Q: A tyrosine stands on a helix of the target, with an arginine and a phenylalanine about a turn away. The protein is the xylose operon regulatory protein from Planctomycetota, possibly a single domain of it, and the binder is a 67-residue minibinder.

Target: MGVVARQSTDILAGADPDVTEALLFIRRNAHRPISVSELLRQVPVSRRSLELRFRTLLERGIGEEIRRAHLERAKELLATSMLSVNEVAERSGFTSAPYFARFFRQATRMTPTDYRRQFYGSLQH

Starting binder: MLTEEEAREYREVMRRYPVGSPERKRALRELLRRVEAGDEPALALMPELMDENSEEVQAVMAEVAAQ

Computed backbone of the complex, before any changes:
């Protein structure tokens, strides 16, 4: 069976209401720090159960998904605003701008400033 | 640069001492300073510690940022 892993993962994640609720919570709150403990208060299943479903359905853990959401929020802010890098970090859920800058560069291979230079004004297109 | 032995030592402090202890806070501050200084192995260790200790690590980061 030639299953396209990305498609299969998206379909399965959409069918699991606990994973769906977790993803919505993460997306809605990516502007501030989120802990796994906080997420589990919103999606009342065991940590082990939810972690397994994330790995199975999304091919990444809960913490990895949280970091991914913070990164995507930062990318949005860089592409759509002229907020300072410190303000972008703060509004993307990072409590340390120097850490944010290092994390962003490792994850995207670009500094936040370079990312803005390349993508400002182009995200909607 | 953070060695594998040093990474093991940071993990051991997190296992050995209770949440919020001065030993853990000192270790997390030291690790964060290494990350800020460009230590890529230290940066790679941070997600692992945050996955298990998110609120504590973020509190230390906020403390350092307020300085």
């Amino acid at each position: 069976m030639g299953v396209v892993a990305r498609q299969s993962t998206d379909i399965l994640a959409g069918a699991d209401p606990d994973v769906t609720e977790a993803l919505l919570f993460i997306r809605r709150n990516a502007h501030r720090p989120i802990s796994v403990s906080e997420l589990l208060r919103q999606v009342p299943v065991s940590r082990r159960s939810l972690e397994l479903r994330f790995r199975t359905l999304l091919e990444r853990g809960i913490g990895e998904e949280i970091r991914r959401a913070h990164l995507e929020r930062a990318k949005e802010l860089l592409a759509t605003s002229m907020l300072s890098v410190n303000e972008v970090a703060e509004r993307s859920g990072f409590t340390s701008a120097p850490y944010f800058a290092r994390f962003f560069r490792q994850a995207t291979r670009m500094t936040p400033t370079d990312y803005r230079r390349q993508f400002y004004g182009s995200l909607q297109h | 640069m953070l060695t594998e032995e040093e990474a093991r030592e940071y993990r051991e402090v997190m296992r050995r001492y209770p949440v919020g202890s001065p030993e853990r806070k000192r270790a997390l501050r030291e690790l964060l300073r290494r990350v800020e200084a460009g230590d890529e192995p230290a940066l790679a260790l941070m997600p692992e510690l945050m996955d298990e200790n998110s609120e504590e690590v973020q509190a230390v980061m906020a403390e350092v940022a307020a300085q």

How do they meet?

A: All structures and binding outcomes here are predictions, with no measurements behind them. The binder's Leu32, Val35, Leu43, Met46 and Met61 surround that tyrosine, the target's Tyr99. Binder helix 3 also reaches the target's Arg67, and helix 4 runs along its loops at Pro33 to Ser35 and Thr95 to Ser96. This design is the initial running best.

Q: Is the binder mutant Pro41Ala + Met50Glu + Asp51Glu better, worse or the same?

A: Worse, by prediction, with no dependable placement on the target. All are in helix 3, where Pro41 has no steady partner, Met50 grazes the target's Tyr99 and Asp51 forms a salt bridge with its Arg67. Glutamate keeps that charge but may reach too far.

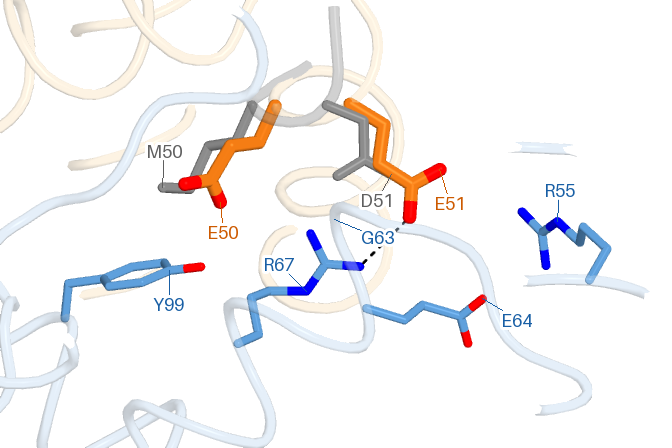
Asp51Glu and Met50Glu near the target's Arg67 and Tyr99, with old side chains gray, new ones orange and target residues blue. Dashes in these pictures mark polar contacts in a single prediction; the text goes by what most predictions agree on, which may be fewer bonds.

Q: Does binding survive Gly38Lys + Met46Ile + Gln58Leu intact?

A: No, predicted binding weakens greatly, and the pose becomes uncertain. Gly38, in a loop, lies near the target's Arg102, which could repel lysine. Branched isoleucine may fit the target's Tyr99 less well than flexible Met46. Gln58 touches the target's Pro33 and hydrogen-bonds through its backbone to Thr95.

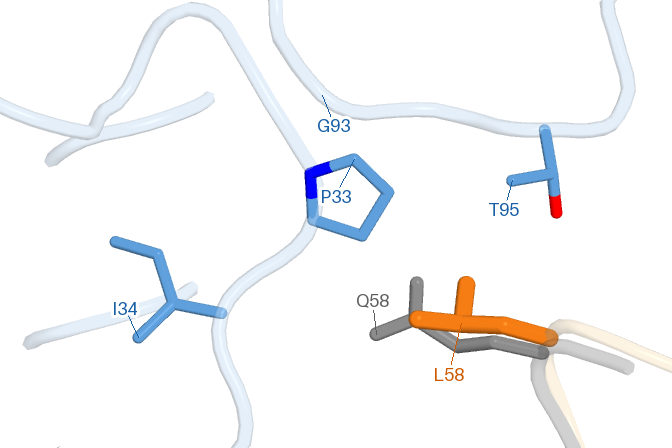
Gln58Leu, overlaid on the earlier pose, by the target's Pro33 and Thr95.

Q: Does Glu36Tyr + Glu55Val + Ala62Ile improve on the running best?

A: No, modelled binding declines sharply, with no reliable pose. Glu36, in helix 2, rests against the target's Pro98, where a ring may be too bulky. Valine cannot make Glu55's hydrogen bond to the target's Ser35, and isoleucine adds bulk where Ala62 skims its Thr95.

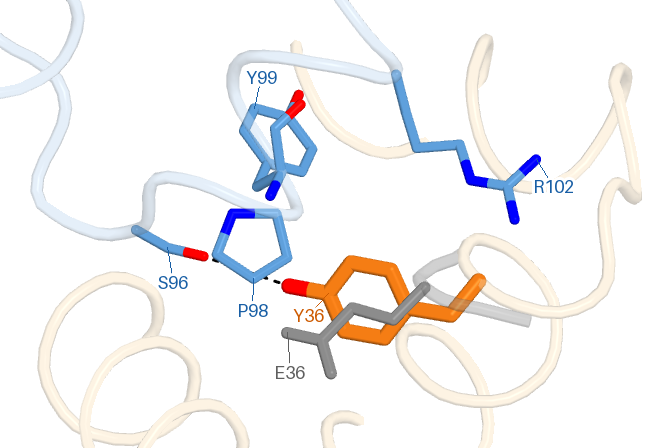
Glu36Tyr beside the target's Pro98 and Arg102.

Q: Is binding preserved in Leu32Arg + Ala37Glu + Leu43Ala?

A: No, it is predicted to be much reduced, and the binder finds no clear position. Both leucines cover the target's Tyr99, and Leu43 also meets its Arg102 and Gln106. A charge and a small methyl group probably replace that nonpolar cover poorly. Ala37 is only marginally in contact.

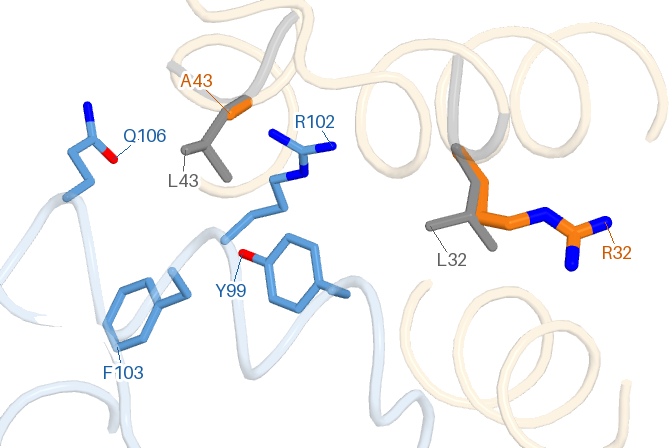
Leu43Ala and Leu32Arg, overlaid on the earlier pose, around the target's Tyr99.

Q: Does Ala37Arg + Leu43Ile + Pro47Glu hurt or help?

A: It hurts predicted binding. Arg37 only brushes the target's Arg102, as alanine does. Glu47 keeps proline's contact with the target's Arg67 and adds a hydrogen bond to its Tyr99. However, the binder's Ile43, Val35 and Met46 all lose their hold on that ring, which suggests the new bond cannot repay lost packing.

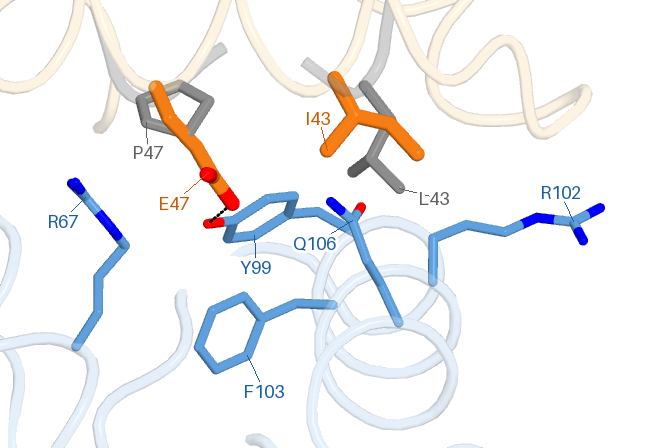
Leu43Ile and Pro47Glu near the target's Arg67, Tyr99 and Gln106.

Q: How does Val35Glu + Leu43Ala + Met46Tyr compare with the running best?

A: Far worse in the prediction, with no trustworthy pose. All the original side chains press on the target's Tyr99. Adding a charge, opening a gap and inserting a large ring could each disturb that fit.

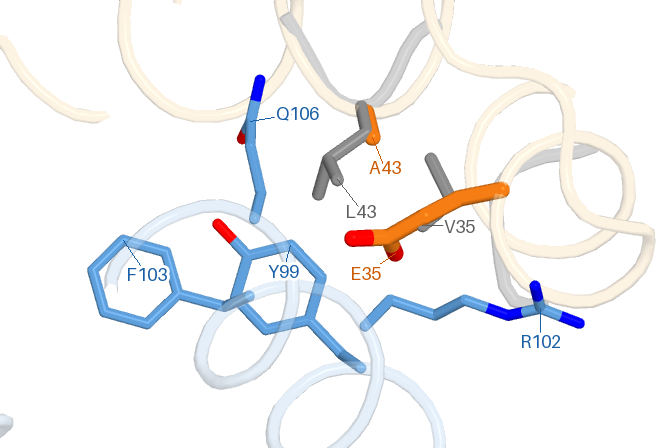
Leu43Ala and Val35Glu, overlaid on the earlier pose, by the target's Tyr99 and Arg102.

Q: Does binding come through Arg16Glu + Leu43Ala + Ala59Gly intact?

A: No, computed binding weakens greatly and the placement is unclear. Neither Arg16 nor Ala59 steadily touches the target, so suspicion falls on shrinking Leu43. Still, the charge reversal in helix 1 or glycine in helix 4 could unsettle the binder's fold.

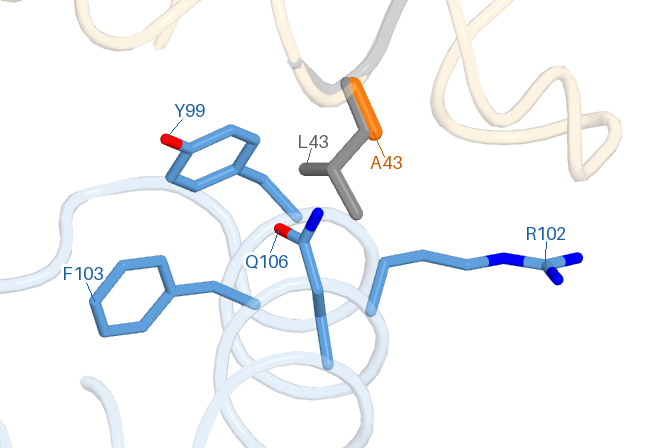
Leu43Ala, overlaid on the earlier pose, facing the target's Tyr99, Arg102 and Gln106.

Q: Has binding improved with Glu36Asp + Glu55Lys + Met61Phe?

A: No, it is expected to fall steeply, and no convincing pose emerges. Aspartate shortens the side chain lying against the target's Pro98, and lysine reverses the charge beside its Ser35. Met61 nestles against the target's Ser96 and Tyr99, where a rigid ring may not fit.

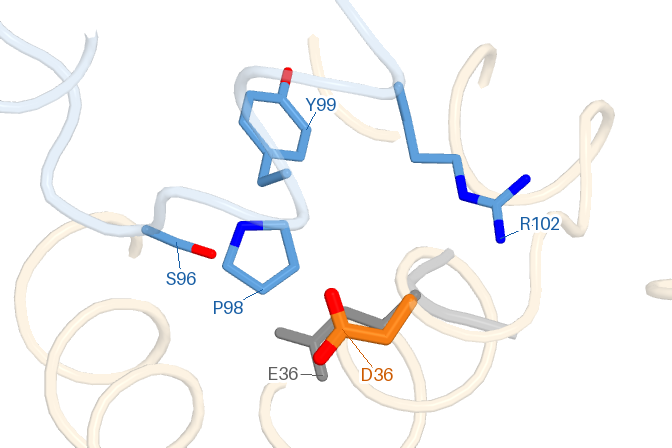
Glu36Asp, overlaid on the earlier pose, near the target's Pro98 and Arg102.

Q: Does Glu36Phe + Gly38Ser + Ala62Ser preserve binding?

A: No, predicted binding is greatly reduced, with the pose unresolved. The serines replace residues at the fringe of the interface. Phenylalanine removes a negative charge near the target's Arg102 and adds bulk, making it a plausible cause, though the loop may also need glycine's flexibility.

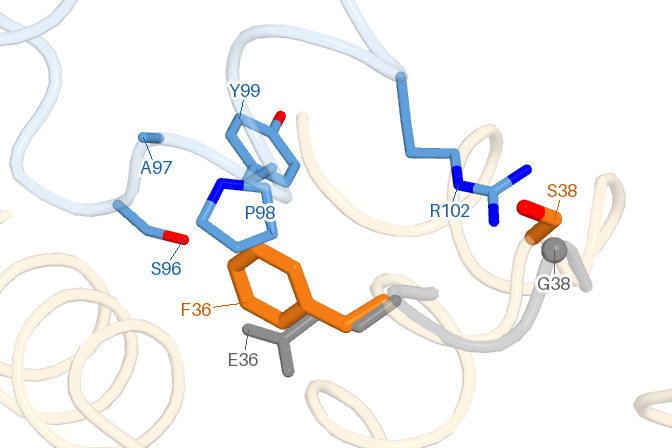
Glu36Phe and Gly38Ser, overlaid on the earlier pose, by the target's Pro98 and Arg102.

Q: Say whether Met50Gln + Ser54Tyr + Gln58Asn hurts or helps.

A: It helps, by prediction, and becomes the running best. Where Ser54 meets only the target's Ser35, Tyr54 spreads across Pro33, Ile34 and Ser35 and hydrogen-bonds to Ile34's backbone. Asn58 rests on the target's Thr95, giving up glutamine's contact with Pro33 and the backbone bond, while Gln50 has no steady partner. The binder's Ala65 gains contact with the target's Ser96, and Glu55 loses its hydrogen bond. Broader loop coverage may explain the gain, but no mutation is isolated.

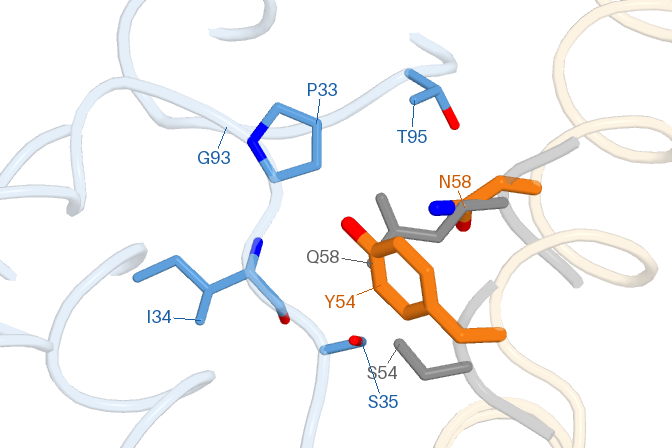
Ser54Tyr and Gln58Asn along the target's Pro33, Ile34, Ser35 and Thr95.

Q: Is Glu36Lys + Pro47Ile + Asp51Glu better or worse than this new running best?

A: Far worse, as modelled, with no dependable pose. Lysine puts a positive charge near the target's Arg102, to which Glu36's backbone hydrogen-bonds. The other mutations reshape both contacts with the target's Arg67, so blame cannot be assigned.

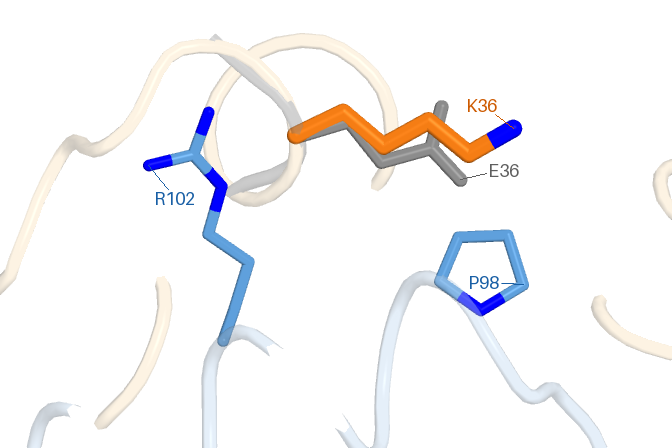
Glu36Lys, overlaid on the earlier pose, beside the target's Pro98 and Arg102.

Q: Does binding withstand Glu36Tyr + Asp51Pro + Asn58Gln?

A: No, it is predicted to weaken severely, leaving the placement in doubt. Proline removes the salt bridge to the target's Arg67 and may distort helix 3. Position 36 again takes a ring, and position 58, against the target's Thr95, regains its longer amide.

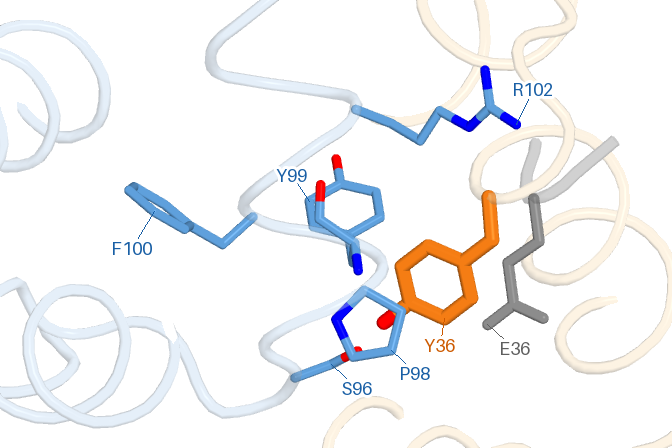
Glu36Tyr, overlaid on the earlier pose, near the target's Pro98, Tyr99 and Arg102.

Q: Is Val35Asp + Leu43Gly + Asp51Ser an improvement?

A: No, computed binding declines sharply, with no settled pose. Val35 and Leu43 cover the target's Tyr99, with Leu43 now also reaching its Phe103. Aspartate and glycine would strip away that nonpolar surface, while serine cannot form a salt bridge with the target's Arg67.

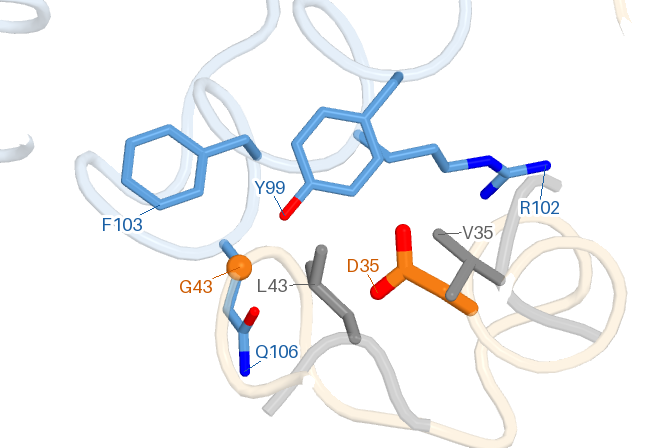
Leu43Gly and Val35Asp, overlaid on the earlier pose, around the target's Tyr99 and Phe103.

Q: Is binding maintained in Glu36Phe + Asp51Ala + Glu52Ser?

A: No, it is much reduced in the prediction, and the pose is unreliable. Glu36 sits by the target's Arg102, while Asp51 and Glu52 form salt bridges with its Arg67 and Arg47, respectively. Removing these acids probably costs attraction to an arginine-rich surface.

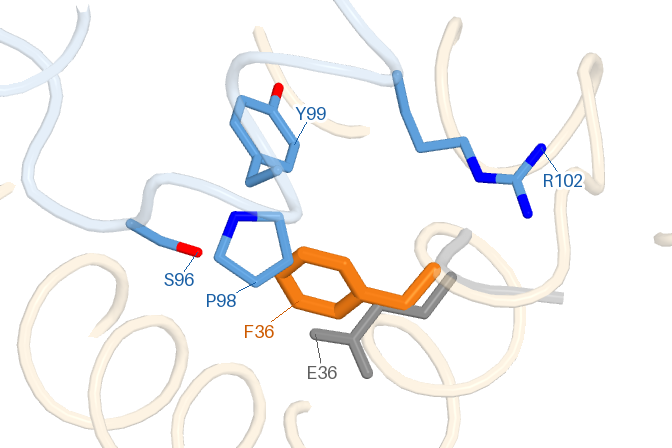
Glu36Phe, overlaid on the earlier pose, by the target's Pro98 and Arg102.

Q: Does Ala44Val + Tyr54Leu + Ala65Glu help or hurt?

A: It hurts modelled binding greatly, and no clear pose remains. Leucine lacks the hydroxyl that lets Tyr54 bond to the backbone of the target's Ile34. Glutamate brings bulk and charge where Ala65 meets the target's Ser96. Ala44 has no steady contact to lose.

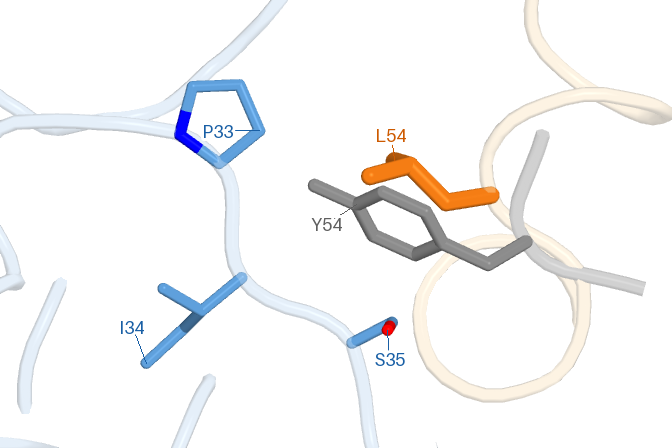
Tyr54Leu beside the target's Pro33, Ile34 and Ser35.

Q: Where does Pro47Trp + Asp51Gln + Met61Asn stand against the running best?

A: Far below it, by prediction, without a credible pose. Tryptophan may crowd the target's Arg67, and glutamine offers it no charge. Asparagine is shorter and more polar than Met61, so it probably covers the target's Tyr99 poorly.

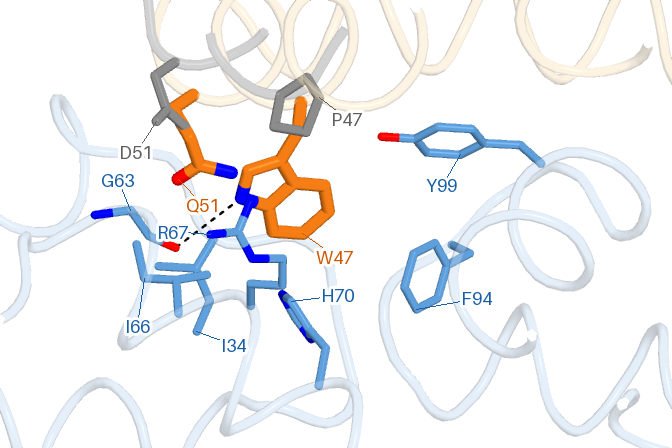
Asp51Gln and Pro47Trp around the target's Arg67 and Tyr99.

Q: Does binding stay intact with Glu40Arg + Leu43Phe + Ala44Val?

A: No, expected binding weakens greatly, and the position is uncertain. Glu40, in helix 3, lightly touches the target's Gln106 and Arg109, so arginine could be repelled. Phenylalanine is nonpolar like Leu43 but may be too large beside the target's Tyr99 and Phe103. Valine alters a position without steady contact.

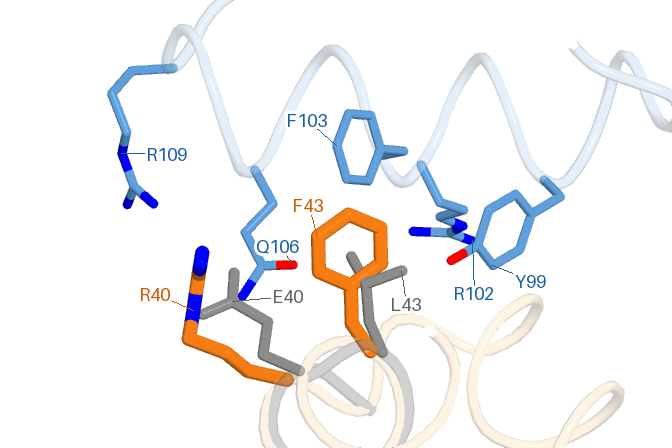
Leu43Phe and Glu40Arg, overlaid on the earlier pose, near the target's Phe103, Gln106 and Arg109.

Q: Does Glu40Asp + Pro47Ile + Tyr54Ser improve binding?

A: Yes, predicted binding improves greatly, making this the running best. Asp40 just brushes the target's Gln106, and Ile47 retains contact with its Arg67. Ser54 covers less than tyrosine, but touches the target's Ser35 and hydrogen-bonds to the backbone of its Val36.

Elsewhere, the binder's Glu36 gains a hydrogen bond to the target's Ser96 and contact with Tyr99. Asn58 leaves the target's Thr95 and bonds to its Ile34 backbone. Leu43 loses the target's Phe103, and Ala65 its Ser96. The binder seems to reseat itself, with no single mutation clearly responsible. Pro47Ile also appears in an earlier, far worse mutant, so context matters.

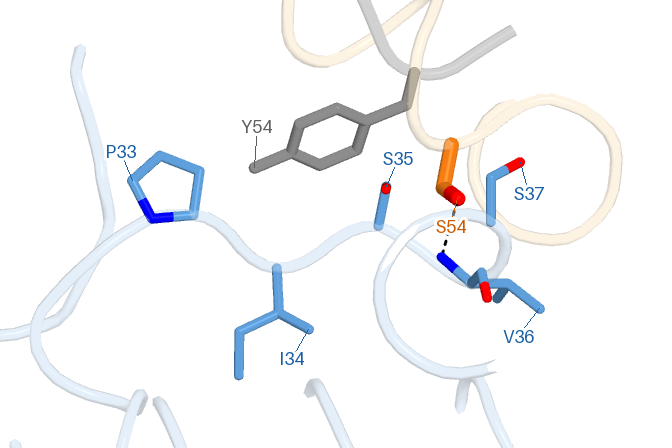
Tyr54Ser beside the target's Ile34, Ser35 and Val36.

Q: Which design is best overall?

A: That last mutant, predicted to bind far better than the start, with a confident interface. It carries Glu40Asp + Pro47Ile + Met50Gln + Gln58Asn, with position 54 back to serine.

Final binder: MLTEEEAREYREVMRRYPVGSPERKRALRELLRRVEAGDDPALALMIELQDENSEEVNAVMAEVAAQ

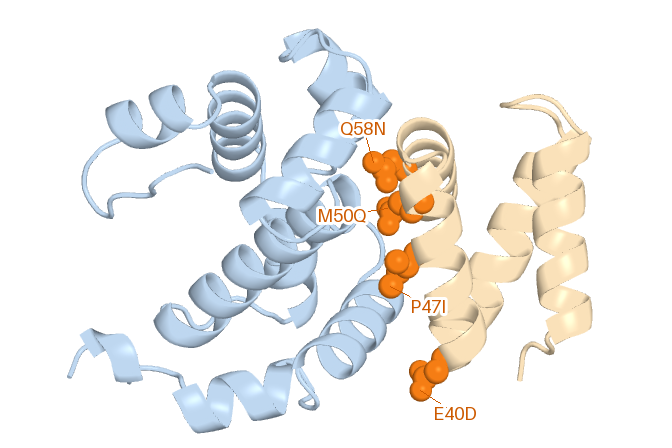
The final complex, with the target pale blue, the binder pale orange and side chains that differ from the start as orange spheres.

Q: What does this target want from a binder?

A: The predictions favor medium-sized nonpolar side chains around the target's Tyr99, supplied by the binder's Leu32, Val35, Leu43, Met46 and Met61. They favor Glu36 near the target's Ser96 and Arg102, and Asp51 paired with its Arg67, with isoleucine or proline at binder position 47 alongside. In helix 4, the small polar Ser54 and Asn58 suit the target's backbone at Ile34 and Val36.

Since mutations always come in groups, each preference is an inference. The predictions argue against gaps, charges or bulky rings in the cluster around the target's Tyr99, and against positive charges facing its arginines. Every mutant that replaces the binder's Glu36, Leu43 or Asp51 fares worse, even with a close chemical relative.